# Nanobody substitutions at the surface of ribosomal protein bS18

The target was bS18, a protein of the small ribosomal subunit, from Candidatus Berkelbacteria. The site combined helices bearing hydrophobic and polar side chains with lysine-containing loops. All structures were modeled, and the effects on binding are estimates that no experiment has tested.

Target sequence: MRKKCIFCQHKVTAIDFKETALLGRFLSSWAKIKPARENGTCAKHQRKLKLAIKNARFMGLMPFTKG

Starting nanobody: QVQLQESGGGLVQAGGSLRLSCAASGNTSGLLVMGWYRQAPGKERELVASILSGGGTDYADSVKGRFTISRDNAKNTVYLQMNSLKPEDTAVYYCAAIDVRLLRSLQVGEESYDYWGQGTQVTVSS

Modelled complex:
Amino acid sequence: MRKKCIFCQHKVTAIDFKETALLGRFLSSWAKIKPARENGTCAKHQRKLKLAIKNARFMGLMPFTKG
Amino acid sequence: QVQLQESGGGLVQAGGSLRLSCAASGNTSGLLVMGWYRQAPGKERELVASILSGGGTDYADSVKGRFTISRDNAKNTVYLQMNSLKPEDTAVYYCAAIDVRLLRSLQVGEESYDYWGQGTQVTVSS
């Protein structure tokens, strides 16, 4: 396989919620979290991505869903 | 616009060491991945090592335990410490980077790298 999930490739165990430029790439225009197929993540790292985005929203670093 | 400049290449005897550096300049705040590819004559270019801005690393199996990638985010510089060099490591080494601002998918490969340096020659004599 020539392409890999970037987090799998780099043995990432946690996704930093302060990396908002990265996290923002994986929200839709309504600020909903894109599904794993669309993001290119494995299931494990999709869950970690969701957690990081939730934490960033809680800390005021990223928006909740836009109307 | 980001420019990558490699340094530290040269000629070294087998068993020796070299340290490559790659300095990024320009609009560097979004460099998610920095890494090193190499290309030996007549061969396809291959990933040697890469490092995320958060510190996670990846290495080709052929260099594990001998090469160490590191990154100074404040200087926008990535380093490759190459120990126990072998003639098989002889190649042009290219610095490359992925810009988070251009990233469309977390499924990445060589084609996902947005910026490439000019390359630096590493030659390991037996």

In the starting model, the nanobody's first binding loop, CDR1, lay against target I6 and L22, while CDR2 met I6, Q9 and H10. CDR3 reached from target A21, L22 and R25 to the loops around G40 and K4. Each candidate was built on the current lead, initially the starting nanobody, and compared with it. Substitutions always refer to the binder.

## CDR3 and the surface around target K4, H10 and L22

The first candidate carried Q107E, altering a CDR3 glutamine that rested against target K4 and G40. Computed binding was essentially unchanged, and the substitution was not kept. The glutamate retained those neighbors, reached K3 and formed a backbone hydrogen bond with G40. An acid beside lysines looks complementary, but water may have screened the attraction.

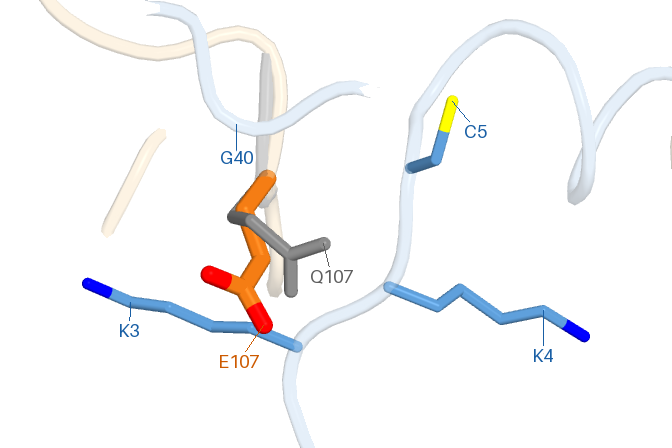
Q107E is shown with the old side chain in gray, the new one in orange, and target K3, K4, C5 and G40 in blue. These views use one predicted model apiece and draw its polar contacts as dashes; the description keeps to bonds found in a majority of the models.

L32F, S50F and T57D came together. L32 in CDR1 had contacted target I6 and L22; in CDR2, S50 had hydrogen-bonded to H10 and T57 had grazed Q9, H10 and K11. The calculation strongly disfavored this candidate. It could not be placed reliably on the target. Crowding by the aromatic rings was plausible, although no single substitution could be blamed.

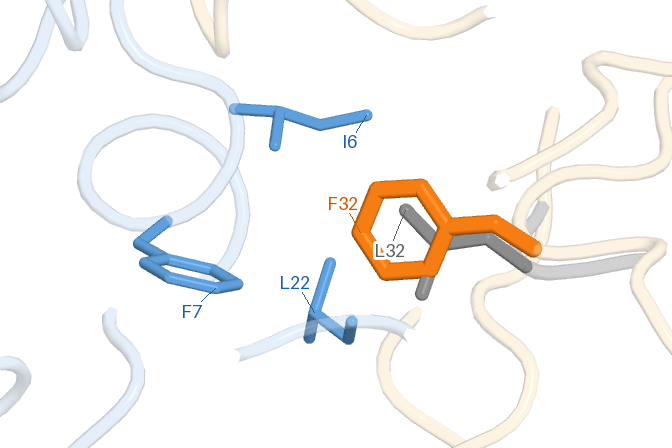
L32F is shown with target I6, F7 and L22.

V100L lengthened a CDR3 side chain lying against target A21 and L22. The score put it level with the current lead, which stayed. Leucine also reached target R25, but the backbone hydrogen bond from binder R101 to R25 disappeared, so gain and loss may have canceled.

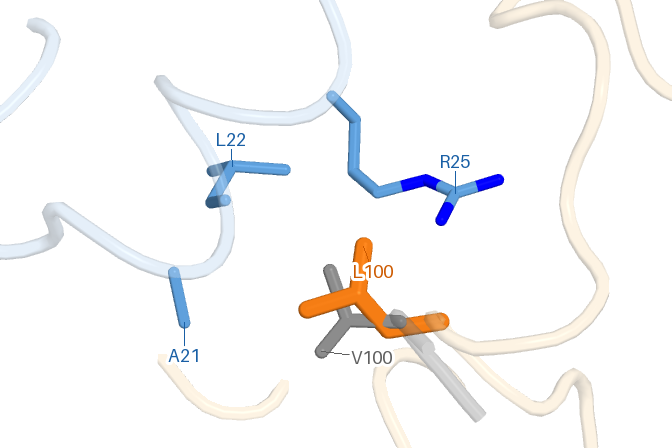
V100L appears beside target A21, L22 and R25.

The next candidate combined V100D, L103V and R104Y in CDR3. V100 had touched target A21 and L22, the L103 backbone had hydrogen-bonded to R25, and R104 had brushed E38. Computed binding went down, and the set was dropped. No dependable pose emerged. Placing a charge against nonpolar residues was one possible cost, inseparable here from the other changes.

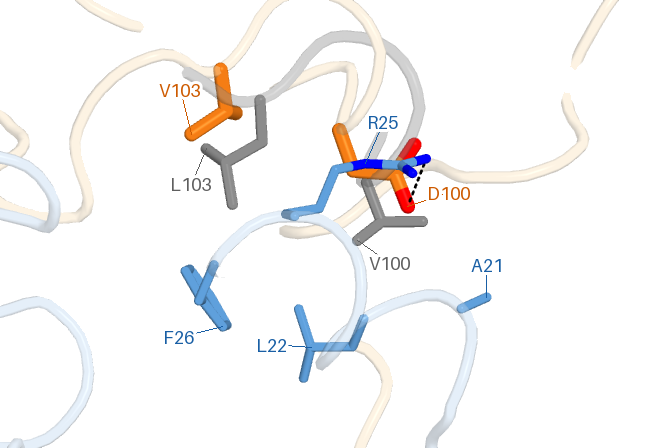
V100D and L103V are shown with target A21, L22, R25 and F26.

G56N and D58N in CDR2 were combined with Q107E. G56 had scarcely reached target H10, D58 had touched H10 and hydrogen-bonded to Q9, and Q107 had met K4 and G40. This candidate was superior by the score and became the current lead.

N56 lay against target H10 and V12 and hydrogen-bonded to the H10 backbone. N58 kept its neighbors without the Q9 bond, and E107 repeated its earlier contacts. Binder L47 also gained contact with target M1, and the binder V108 backbone bonded to Q9. Because Q107E alone had been neutral, the CDR2 changes probably contributed, though their shares were unresolved.

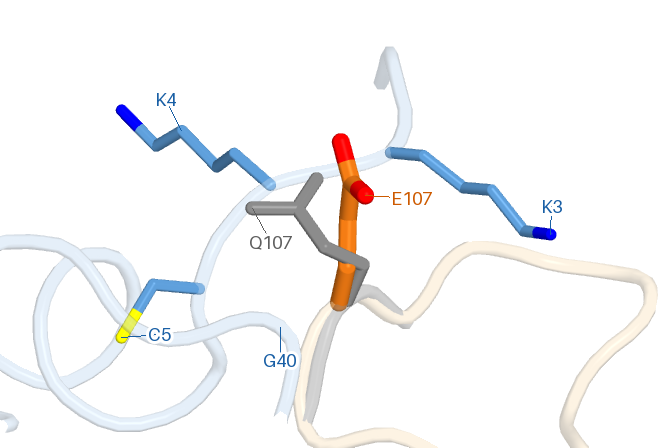
Q107E appears with target K3, K4, C5 and G40.

## The helices carrying target H10 and R25

L52K introduced a charge where a CDR2 leucine had covered target I6 and H10. Computed binding fell sharply, and leucine stayed. The model found no trustworthy placement. Lysine probably suited this spot poorly because its charged tip would have to shed water beside nonpolar I6.

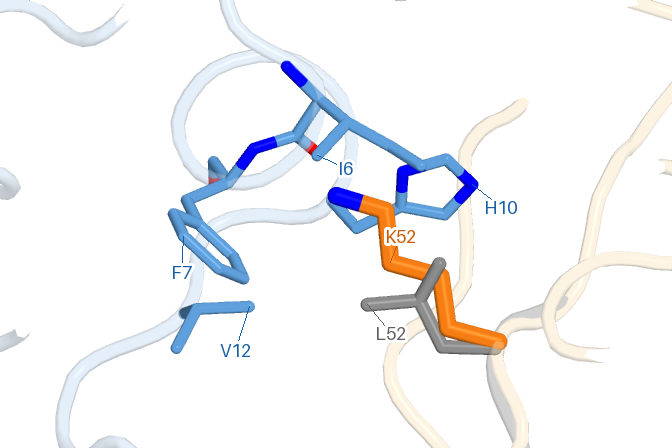
L52K is laid onto the earlier design's pose, with target I6, F7, H10 and V12.

T57V removed a hydroxyl from a CDR2 residue at the fringe of target Q9 and H10. The calculation had no real preference, so threonine remained. Valine was just as peripheral. The hydrogen bond from binder N56 to the H10 backbone vanished, suggesting that it mattered little.

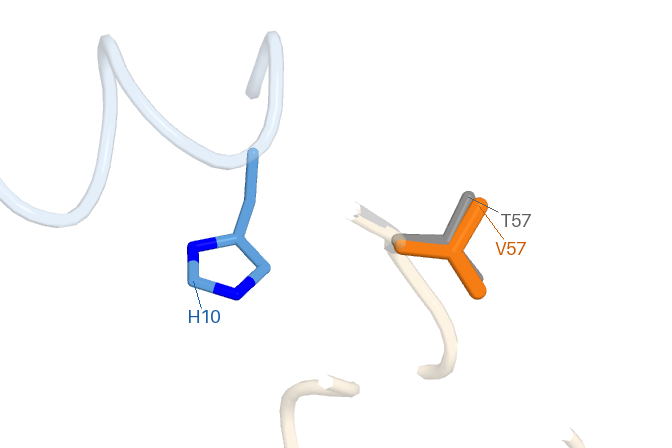
T57V is shown near target H10.

S50R replaced the small CDR2 serine that hydrogen-bonded to target H10. The candidate was far inferior by the score and was discarded. Its pose was uncertain. As in the earlier candidate containing S50F, a bulky side chain may have found too little room beside the histidine.

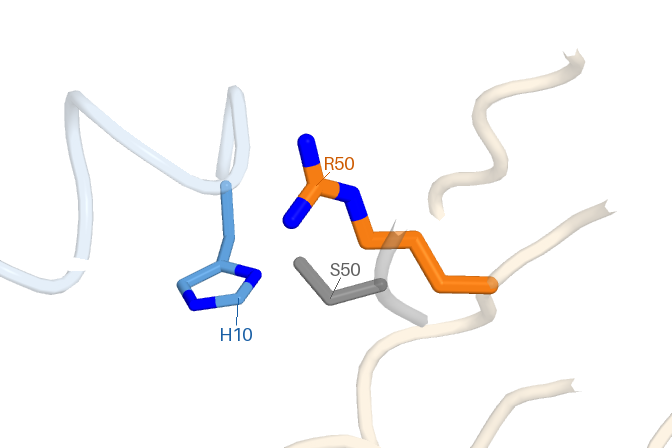
S50R appears with target H10.

In CDR3, L103W changed a residue whose backbone hydrogen-bonded to target R25. The calculation heavily disfavored it, and leucine was retained. Without a reliable pose, contacts could not explain the result. The large ring may have disturbed the loop shape that presented the backbone to R25.

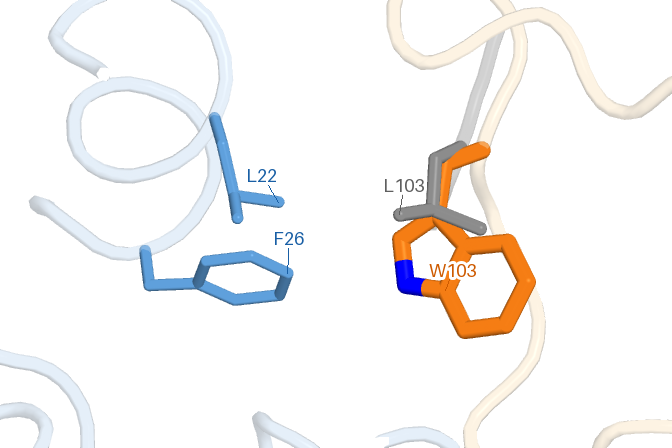
L103W is overlaid on the earlier design's pose, with target L22 and F26.

S50A removed the CDR2 hydroxyl that bonded to target H10. Computed binding went down, so serine stayed. Alanine only grazed H10, and the bond from binder N56 to its backbone was also lost. Since T57V had lost that same bond harmlessly, the serine's own hydrogen bond was the likelier cause. Small size alone appeared insufficient.

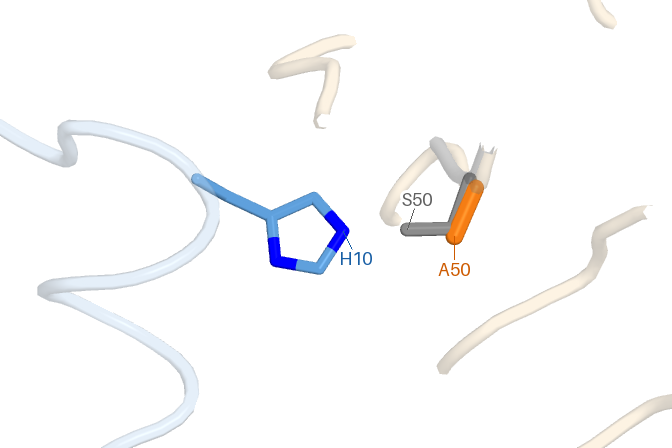
S50A is shown beside target H10.

L32T put a shorter, more polar residue where CDR1 touched target L22. The score barely moved, and the current lead stood. Threonine made only marginal contact with L22, which suggested that this leucine contributed little in that pose.

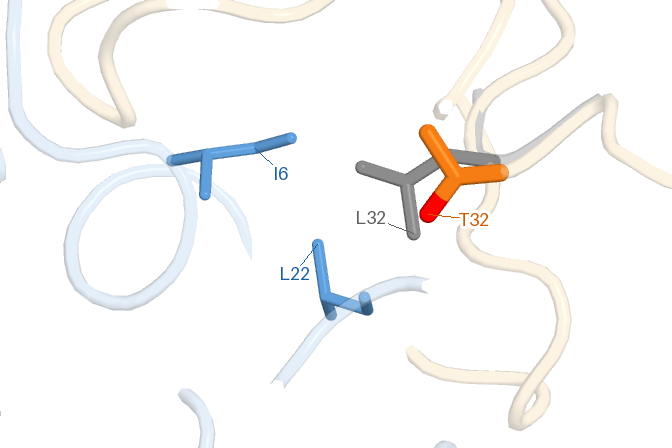
L32T appears with target I6 and L22.

## The loop around target T41 and the CDR2 surface

L106G removed a CDR3 side chain nestled against target I6, F7, F26 and T41, at a position with backbone hydrogen bonds to I6 and N39. Computed binding went up, making this candidate the current lead.

The nanobody shifted, and G106 paired its backbone with that of target T41. Binder L31 gained a backbone bond to target R25, binder L32 traded L22 for F26, and binder V33 reached H10. Binder L52 lost contact with I6, and N56 lost its bond to H10. Glycine's flexibility or the removal of leucine's branched bulk may have allowed a better overall fit, despite how well seated the leucine had looked.

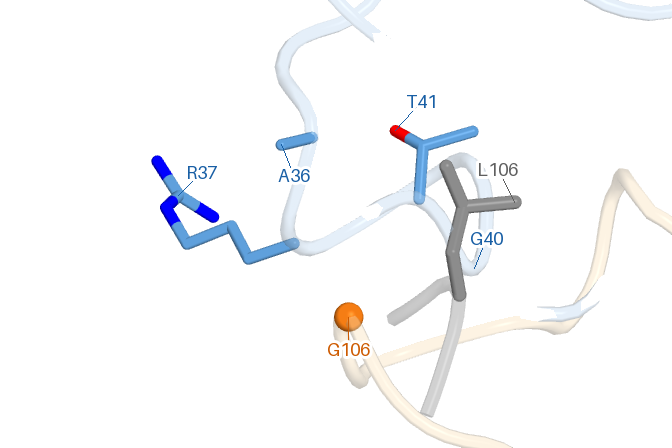
L106G is shown with the old binder laid onto the new pose, near target A36, R37, G40 and T41.

S53F enlarged a CDR2 residue that touched target R25. The calculation favored it, and it joined the current lead. The ring spread across A21, L22 and R25, probably burying nonpolar helix surface that serine could not cover.

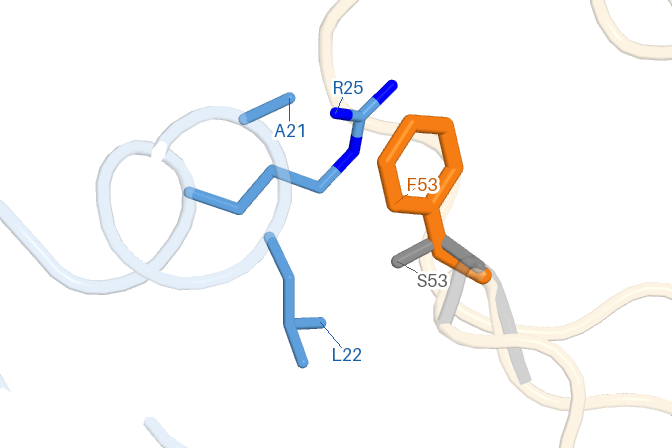
S53F appears with target A21, L22 and R25.

V100I added a carbon to the CDR3 valine, which now lay against target R25 and F26. Computed binding held steady, and valine was kept. Isoleucine preserved those contacts and reached N39. As with V100L, slightly more aliphatic bulk seemed tolerated but unrewarded.

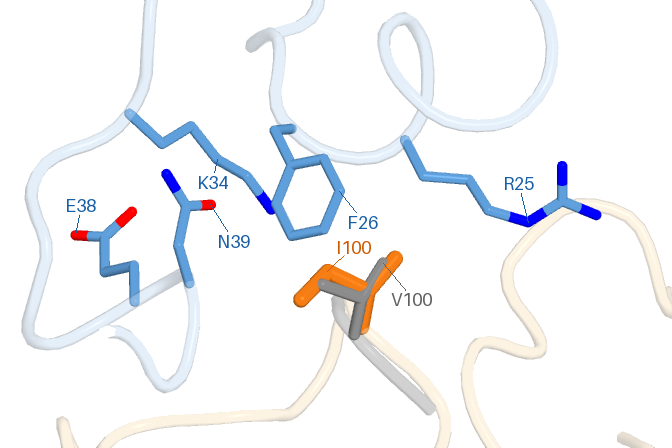
V100I is shown among target R25, F26, K34, E38 and N39.

N56I exchanged the CDR2 amide beside target H10 and V12 for a hydrocarbon. It was inferior by the score and was not adopted. Isoleucine touched the same residues, so the contacts offered no explanation. Its branching may have strained a backbone shape that glycine and asparagine adopt more easily.

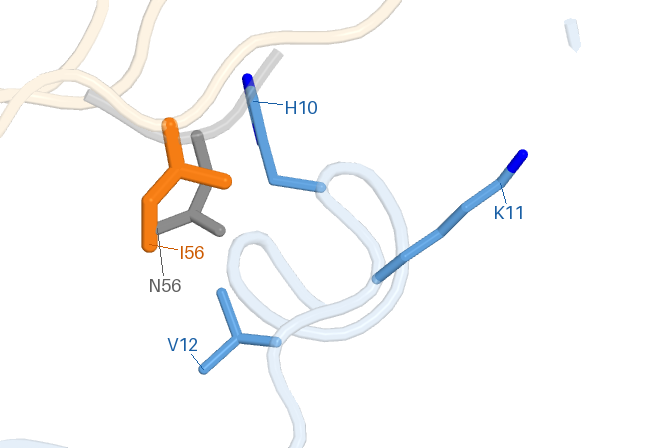
N56I appears beside target H10, K11 and V12.

G106M restored a side chain to the CDR3 position whose backbone bonded to target T41. Computed binding rose, and methionine was carried forward. It kept the T41 bond and contacted A36, R37 and C42, a different patch from the one leucine had occupied. Its flexible, unbranched chain probably filled space available in the shifted pose.

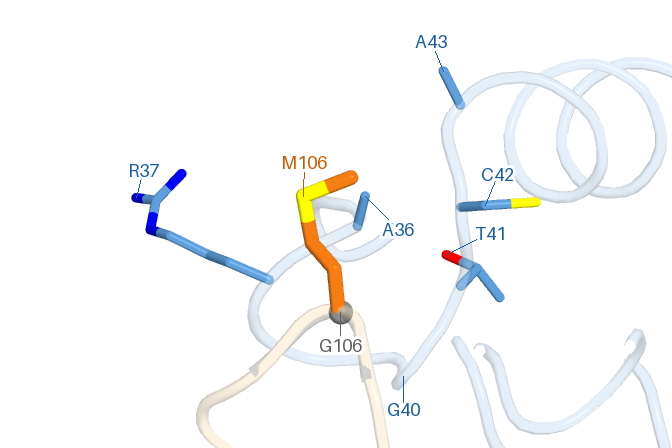
G106M is shown with target A36, R37, G40, T41, C42 and A43.

## The face spanning target H10, A21 and R25

F53Y and N56D in CDR2 were tried with R101Y in CDR3. F53 had covered target A21, L22 and R25, N56 had met H10 and V12, and R101 had skimmed K34. The candidate was strongly disfavored by the calculation and set aside.

In an altered pose, Y53 lay against target E19, D56 kept its neighbors, and Y101 reached A21. Binder L31 lost its R25 bond, and L32 left I6 and F26 for L22. Displacement of the ring at position 53 may have been costly, but the substitutions were not separated.

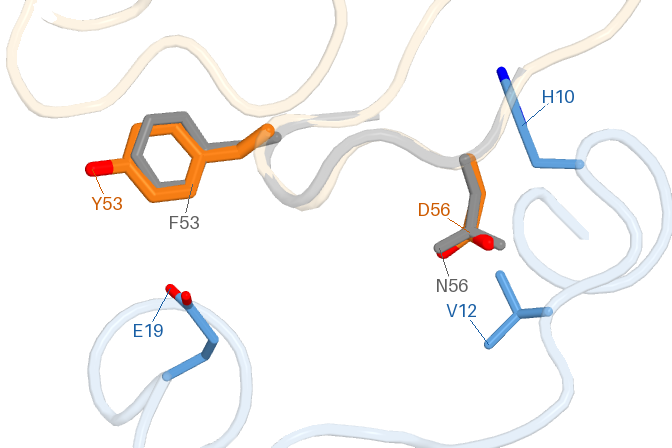
N56D and F53Y are shown with the old binder laid onto the new pose, near target H10, V12 and E19.

S29N, L52F and E111D changed CDR1, CDR2 and CDR3, respectively. S29 had brushed target R25, L52 had contacted I6, F7 and H10, and E111 had formed a salt bridge with K3. By the score, this candidate roughly matched the current lead and did not replace it.

The N29 backbone bonded to target R25, F52 touched F7, H10, V12 and L22, and D111 kept the salt bridge. Binder I98 gained contact with I6. Conserving hydrophobicity and charge may have preserved the fit, although opposing effects could have canceled.

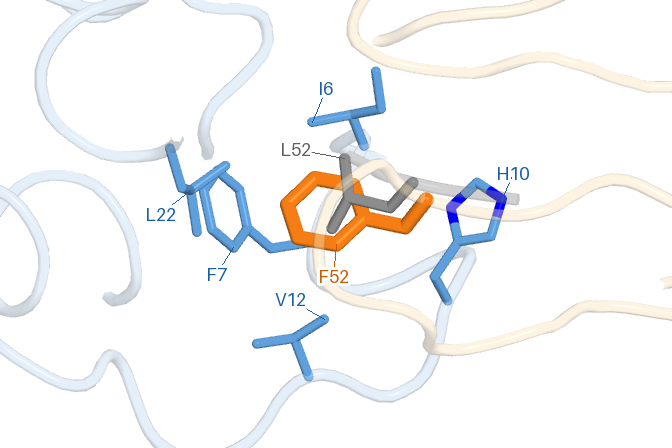
L52F appears among target I6, F7, H10, V12 and L22.

L31I, F53V and R104E likewise spanned all three loops. The L31 backbone had bonded to target R25, F53 had covered A21, L22 and R25, and R104 had grazed R37 and E38. Computed binding dropped steeply, and none was kept.

The nanobody moved, leaving I31 without steady contact, V53 just reaching target E19, and E104 just reaching E38. Binder L32, V33 and L47 lost target F26, H10 and M1, respectively. Losing the phenylalanine was a plausible contributor, as was placing an acid near E38, but neither was isolated.

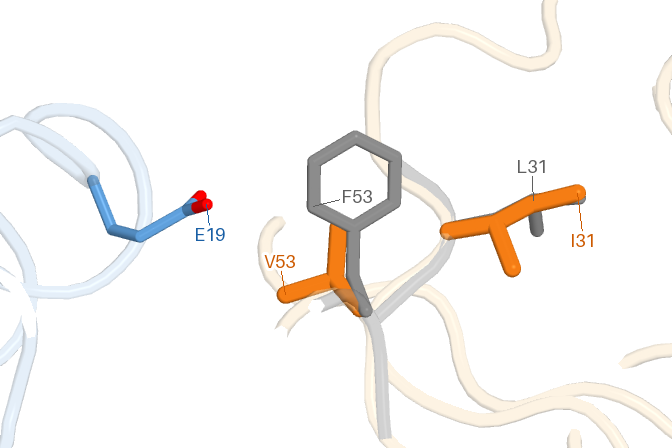
F53V and L31I are shown with the old binder laid onto the new pose, near target E19.

## The whole interface

The best design was the one produced by G106M. It differed from the start by S53F, G56N, D58N, L106M and Q107E, was far superior to it by the score, and had a confidently predicted interface.

Final nanobody: QVQLQESGGGLVQAGGSLRLSCAASGNTSGLLVMGWYRQAPGKERELVASILFGGNTNYADSVKGRFTISRDNAKNTVYLQMNSLKPEDTAVYYCAAIDVRLLRSMEVGEESYDYWGQGTQVTVSS

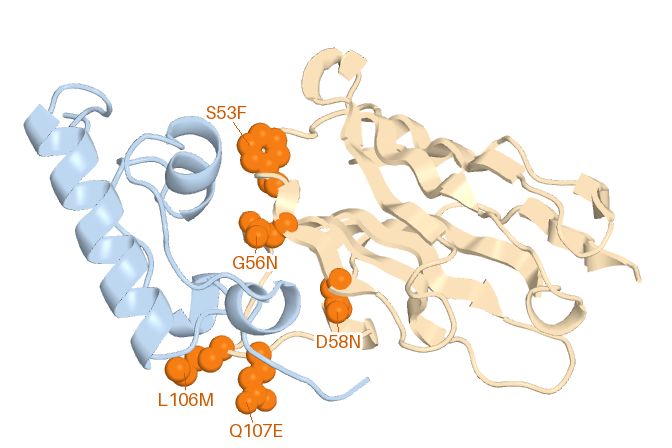
The final complex is shown with the target in pale blue, the binder in pale orange, and side chains that differ from the start as orange spheres.

Around target H10, the predictions favored a small hydrogen-bonding serine at binder position 50, a hydrophobic residue at 52, and asparagines at 56 and 58, the latter supported only in combination. They favored phenylalanine at 53 over target A21, L22 and R25, and methionine at 106 against A36, R37 and C42. Position 100 accepted modest aliphatic side chains. Binder L32 and V33 covered target I6, acidic residues at 107 and 111 faced K3, and backbone hydrogen bonds from 31, 100, 105, 106 and 108 completed the modeled interface.

The predictions argued against bulk or loss of the hydroxyl at 50, lysine at 52, isoleucine at 56, tryptophan at 103 and the original leucine at 106. Both combinations that replaced F53 were also disfavored. Extra contacts alone did not reliably raise computed binding, so each side chain was best judged together with the pose it allowed.